Designing a minibinder against a Pseudomonas HTH LytTR-type domain-containing protein

Target, possibly a single domain of the protein: MQFKCYGNRTRTVVDAAAFAAFRAEDKYVIGVLPDGAELMLPDGVTLKAIEQALPTVLRANRGTLIARQHVTGLIGSGQHRNVCTIVGEYQLARRQRHEPFAQACAENARRQRELAGSATRSAYGCH

Starting binder, 65 residues: QSAEELLEKAKKSYNGKDNVKKYGSEEMLKILIGAKEGKLDEFPELSKYEKEYIAQFVDDELEKQ

Predicted complex (target, then binder):
Amino acid sequence: MQFKCYGNRTRTVVDAAAFAAFRAEDKYVIGVLPDGAELMLPDGVTLKAIEQALPTVLRANRGTLIARQHVTGLIGSGQHRNVCTIVGEYQLARRQRHEPFAQACAENARRQRELAGSATRSAYGCH
Amino acid sequence: QSAEELLEKAKKSYNGKDNVKKYGSEEMLKILIGAKEGKLDEFPELSKYEKEYIAQFVDDELEKQ
């Protein structure tokens, strides 16, 4: 799934899977790249359609989808949880299950340990 | 590619029609003129995302010529 996104007066074709997060601002849908850059998705694109088409995203709240591979933490409990990501912290709505974010976080943490073990072992073993 | 033509196209677009309804045709025409000239920062009533949307809308329509 690719979008002709707009940002800094330029059109860029971006695969939807490249975004770390999607946000709704009014009826505008904004994709957030891993470096934090924001691009506006084409007119008429909705978070609902993205969520239905892209199994790698998780909904945090009415206005936010998060790519599971970029979840870095889950903080809080009960009704006051936030999802931490490489591009920001987002409120988890009361209706949203936190377990998929916890699972994504664990998967991502395991992947990071494997990459660290494969590159250098001792550099980050201590506080 | 006049501002009046842009206004009529905005009235038919998914997000542009809400902009026209919010600001009214007369103000939206001034905004579209500003977007053509790259002067949307002169419209403080527009949100950051409204400015980005209107800029993208105008740029897209002008490229269709």

The site is a patch of strands and loops. The target's Tyr6, Tyr28, Ile30 and Met40 offer aromatic and hydrophobic surface, accompanied by charged residues including Arg11, Lys27, Glu38 and Asp43. Binder helix 4 lies against the strands, while helix 2 and the loop before it meet target Lys27, Tyr28 and Asp43. All structures and outcomes here are computed predictions, not measurements.

1. Y49R/E52R/Y53Q is strongly disfavored by the calculation. In the starting binder, Tyr49, Glu52 and Tyr53 all touch target Met40, and the tyrosines also hydrogen-bond to target Arg23, Glu38 and Asp43. The mutant cannot be placed reliably on the target. Losing both rings is a plausible cause, though the substitutions are not separated.

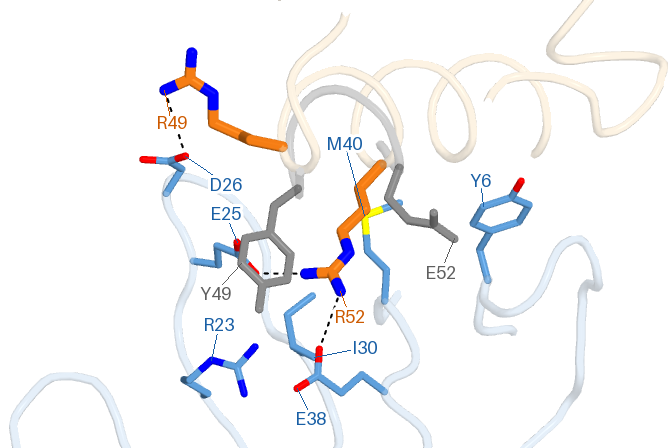
Y49R and E52R near target Tyr6, Glu38 and Met40, with old side chains gray, new ones orange and target residues blue. Dashes in these pictures mark polar contacts in a single prediction; the discussion ignores those that don't recur across predictions.

2. Q56F brings a predicted gain and is carried forward. Binder Gln56 touches target Tyr6 and hydrogen-bonds to target Arg11. Phenylalanine gives up that bond but keeps both neighbors and reaches target Cys5, Met40 and Pro42, suggesting that nonpolar coverage is worth more here. The salt bridge to target Arg11 passes from binder Asp60 to Asp59.

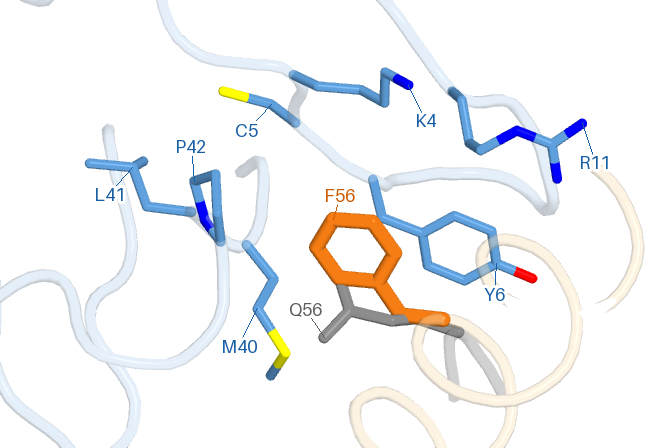
Q56F with target Cys5, Tyr6, Arg11, Met40 and Pro42.

3. Y49R/Y53R ranks far worse than the best design so far. Both binder tyrosines rest against target Tyr28 and Met40, and without them no dependable complex emerges, even with binder Glu52 intact. Acidic partners are nearby, but flexible, charged arginines probably cannot replace the rings' packing.

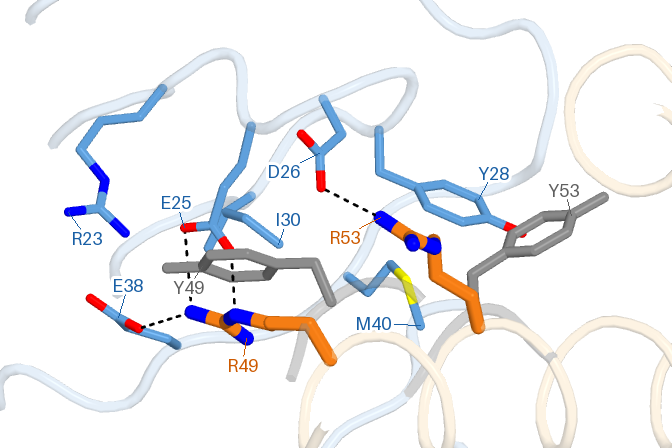
Y49R/Y53R with target Glu25, Tyr28, Ile30 and Met40.

4. N15Y/E52L/E63D is predicted to be damaging. Binder Tyr15 keeps the backbone bond to target Asp43 but lacks the side-chain hydrogen bond that asparagine makes there. Binder Leu52 touches the same residues as glutamate, and the shorter Asp63 bridges to target Arg11 but no longer to target Lys4. Either lost polar contact could contribute.

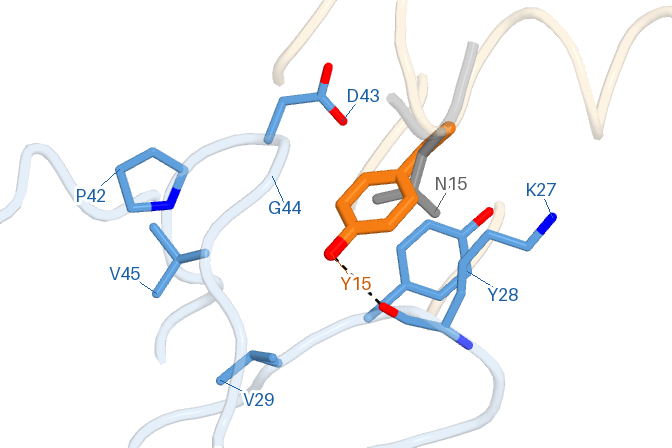
N15Y with target Lys27, Tyr28 and Asp43.

5. G38D is favored and joins the best design so far. Gly38, in a binder loop, has no lasting contact with the target, whereas aspartate forms a salt bridge with target Arg9. Binder Asp59 also gains a backbone hydrogen bond with target Arg11. The new charge pair likely helps by extending the interface at its edge.

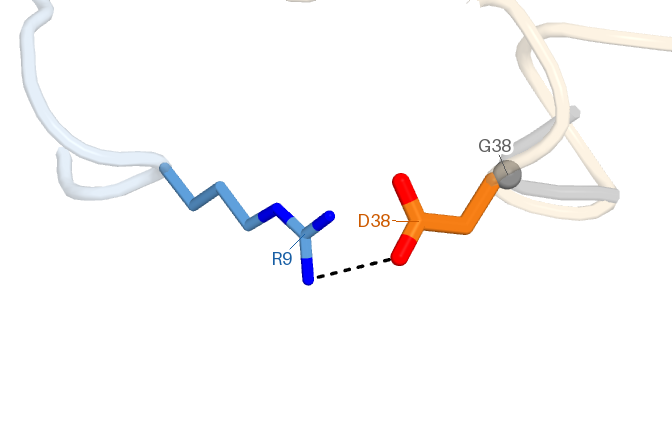
G38D with target Arg9.

6. D18H gives a predicted loss. Binder Asp18 forms a salt bridge with target Lys27, while the mostly neutral histidine only leans against it. Binder Tyr14 also loses its contacts with that lysine, so the acid may help organize this corner of the interface.

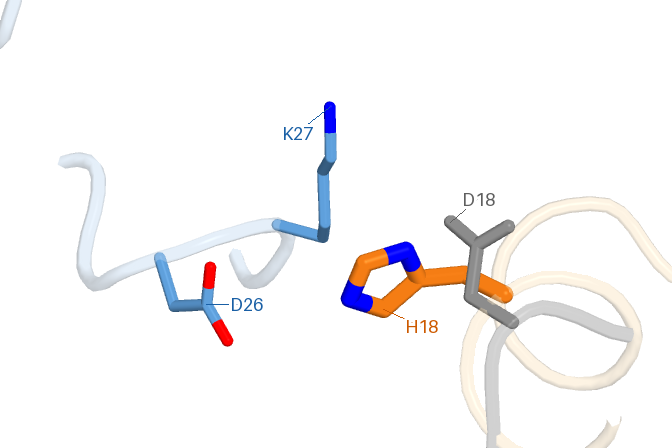
D18H with target Asp26 and Lys27.

7. D18H/S25D/E52M is predicted to be tolerated, ranking about level with the best design so far, and is not kept. The bridge to target Lys27 disappears again, and binder position 25 has no stable contact before or after. Binder Met52 adds target Leu39 to existing contacts with target Tyr6 and Met40. Since D18H alone is disfavored, the other substitutions appear to compensate, most plausibly through methionine's packing.

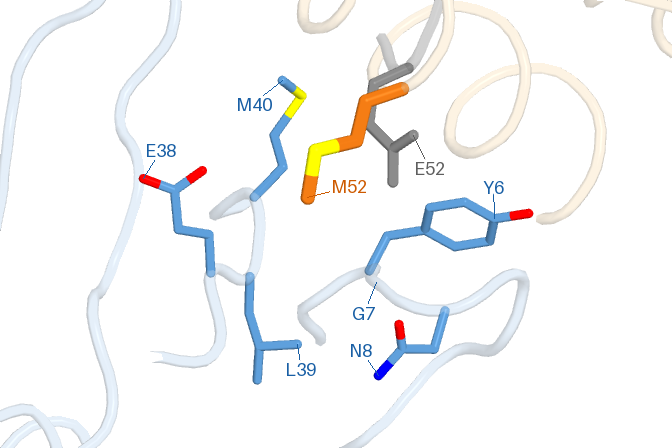
E52M with target Tyr6, Leu39 and Met40.

8. Y14K ranks worse. Binder Tyr14 lies against target Lys27 and Gly44 and makes backbone hydrogen bonds with target Lys27 and Asp43. Lysine preserves only the bond to Asp43, and binder Asp18 loses its salt bridge too. The ring may hold this loop in a position that supports its neighbors.

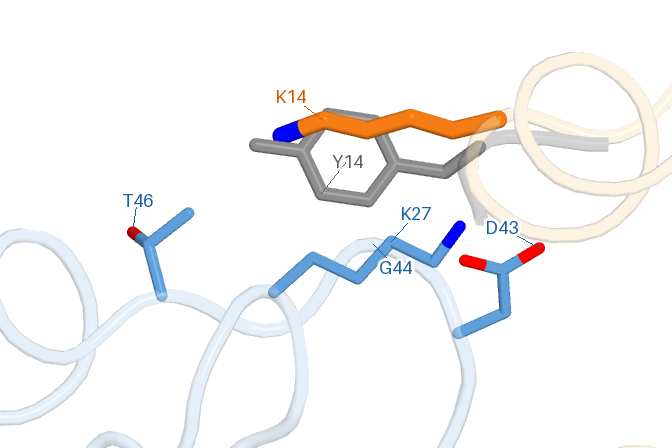
Y14K with target Lys27, Asp43 and Gly44.

9. S47T/E52M/D60E is predicted to be advantageous, and all three substitutions are kept. Binder Met52 again reaches target Leu39, this time with binder Asp18 in place. Binder Thr47, like serine, makes no persistent contact, and Glu60 trades aspartate's salt bridge with target Lys4 for a glancing touch. Binder Tyr49 also gains a hydrogen bond to target Glu38. Methionine's fit to the nonpolar patch is the likeliest explanation, but no mutant isolates it.

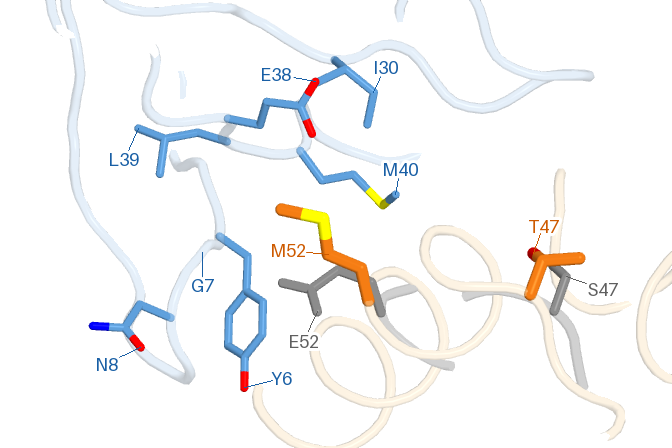
E52M and S47T with target Tyr6, Glu38, Leu39 and Met40.

10. S13A/N19L ranks better and becomes the best design so far. Binder position 13 only grazes target Asp43, as either serine or alanine. Binder Leu19 loses asparagine's hydrogen bond to target Tyr28 and scarcely meets that ring. The contacts do not explain the gain.

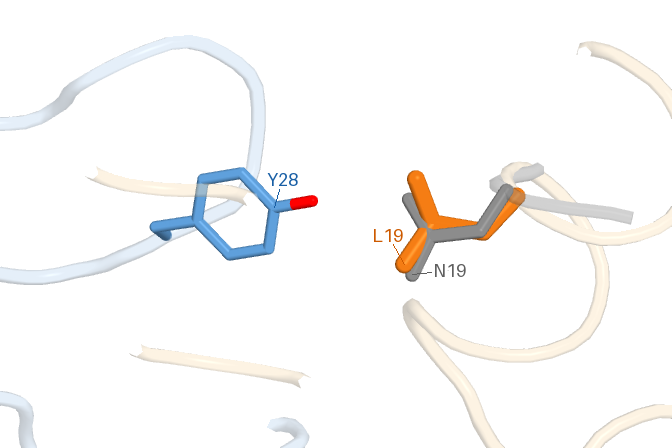
N19L with target Tyr28.

11. N15P/Y49K produces a large predicted loss. Binder Asn15 hydrogen-bonds to target Lys27 and Asp43, and binder Tyr49 covers target Ile30 and Met40, but the mutant has no trustworthy bound arrangement. Proline lacks a backbone amide hydrogen and lysine lacks a ring, so both parts of the interface may suffer.

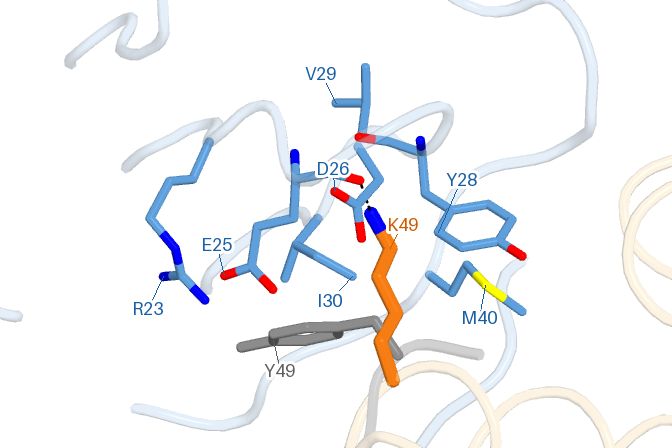
Y49K with target Arg23, Glu25, Tyr28, Ile30 and Met40.

12. Y14V/M52W/Y53M is heavily disfavored. Binder Val14 loses contact with target Lys27, as does binder Asn15. Binder Met53 keeps tyrosine's packing partners but not its hydrogen bond to target Asp43. The bulky binder Trp52 additionally reaches target Gly7 and Glu38, so wider contact at one position does not ensure a better overall prediction.

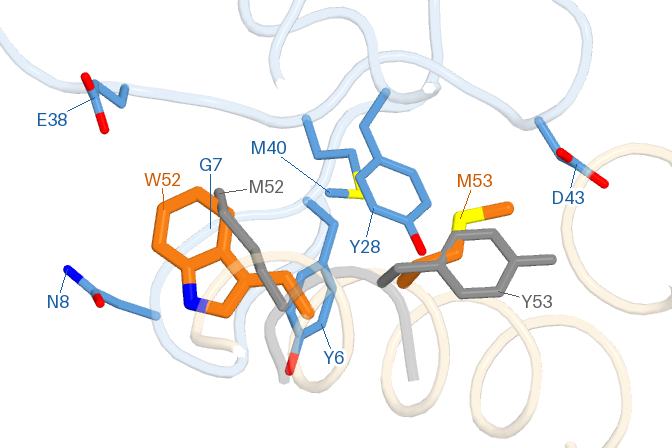
M52W and Y53M with target Tyr6, Tyr28, Met40 and Asp43.

13. L19V/E50R/A55I ranks far worse. Binder Val19 stays marginal, Arg50 leaves target Tyr28 for a salt bridge with target Asp26, and binder Ile55 meets target Arg9 instead of Tyr6. Hydrogen bonds involving the backbone are lost at binder Tyr14 and Asn15. The larger side chains on helix 4 may shift the binder, though no single substitution can be blamed.

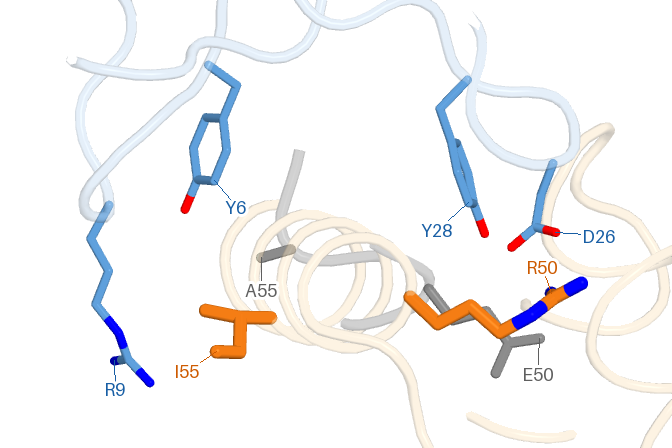
E50R and A55I with target Tyr6, Arg9, Asp26 and Tyr28.

14. Y14R/Y49R/Y53F is predicted to be severely damaging. Binder Arg49 forms salt bridges with target Glu25 and Glu38 but loses target Met40 and Arg23. Binder Phe53 lacks the hydroxyl that bonds to target Asp43, and binder Arg14 loses target Lys27. The new charge pairs apparently cannot offset these combined losses.

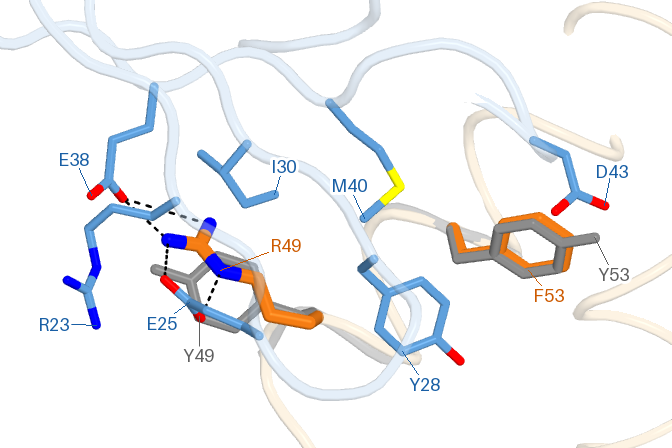
Y49R and Y53F with target Glu25, Tyr28, Glu38, Met40 and Asp43.

15. G16H is strongly disfavored by the calculation. Binder Gly16 only brushes target Asp43, and histidine finds no steady partner, while binder Tyr14 loses its hold on target Lys27. Direct contacts at position 16 do not explain so large an effect. Glycine may permit a local backbone shape that histidine disturbs.

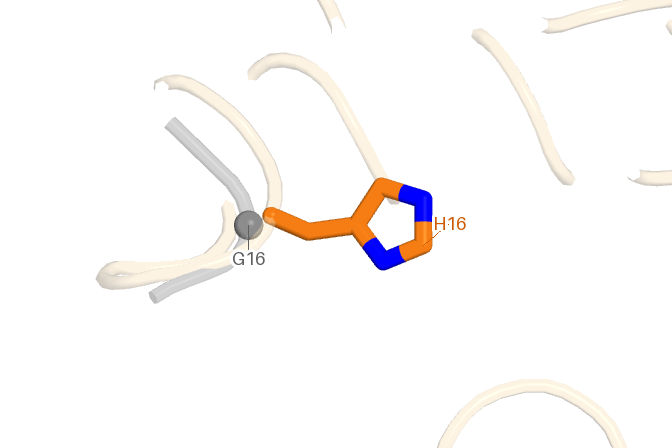
G16H, with no target residue near enough to be drawn.

16. Y14R on its own is a predicted loss. Tyrosine's packing and backbone bonds give way to faint contact with target Asp43 and Gly44, and binder Asn15 loses its bond to the backbone of target Lys27. As with lysine, a long cationic side chain seems a poor replacement for this ring.

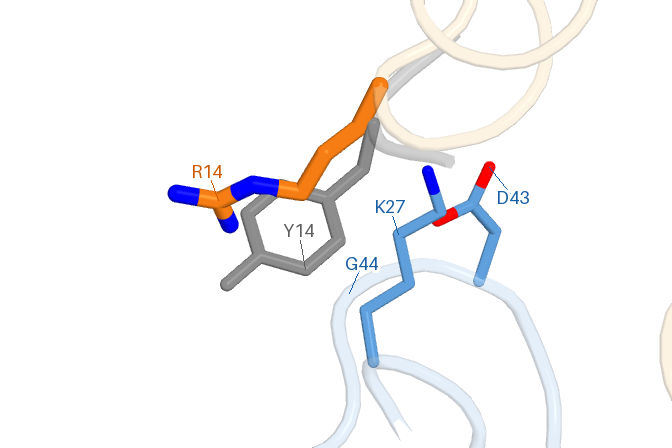
Y14R with target Lys27, Asp43 and Gly44.

The best design overall is mutant 10, which carries S13A/N19L/G38D/S47T/E52M/Q56F/D60E. It ranks far better than the start, and its interface is predicted with confidence.

Final binder: QSAEELLEKAKKAYNGKDLVKKYGSEEMLKILIGAKEDKLDEFPELTKYEKMYIAFFVDEELEKQ

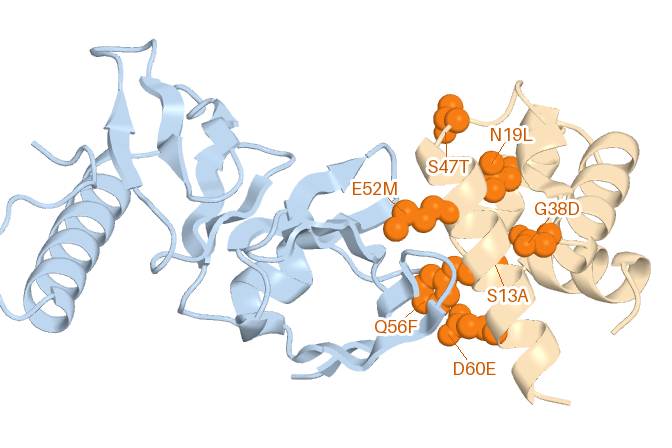
The final complex, with the target pale blue, the binder pale orange and side chains that differ from the start as orange spheres.

The predictions favor an aromatic and hydrophobic face on binder helix 4, covering target Tyr6, Tyr28 and Met40. Binder Tyr49 and Tyr53 supply both packing and hydrogen bonds, although neither is varied alone. Phenylalanine is favored at position 56, and methionine probably suits 52, where leucine and tryptophan appear only in disfavored combinations.

Around this core, the favored designs place acids opposite the target's basic residues: binder Asp18 at target Lys27, binder Asp38 at target Arg9, and binder Asp59 and Glu63 at target Arg11. They also keep binder Tyr14, Asn15 and Gly16 beside the target loops bearing Lys27 and Asp43. The calculations argue against replacing interface tyrosines with lysine or arginine, against histidine at binder position 16 or 18, and against combinations that gain a salt bridge at the cost of established packing and hydrogen bonds.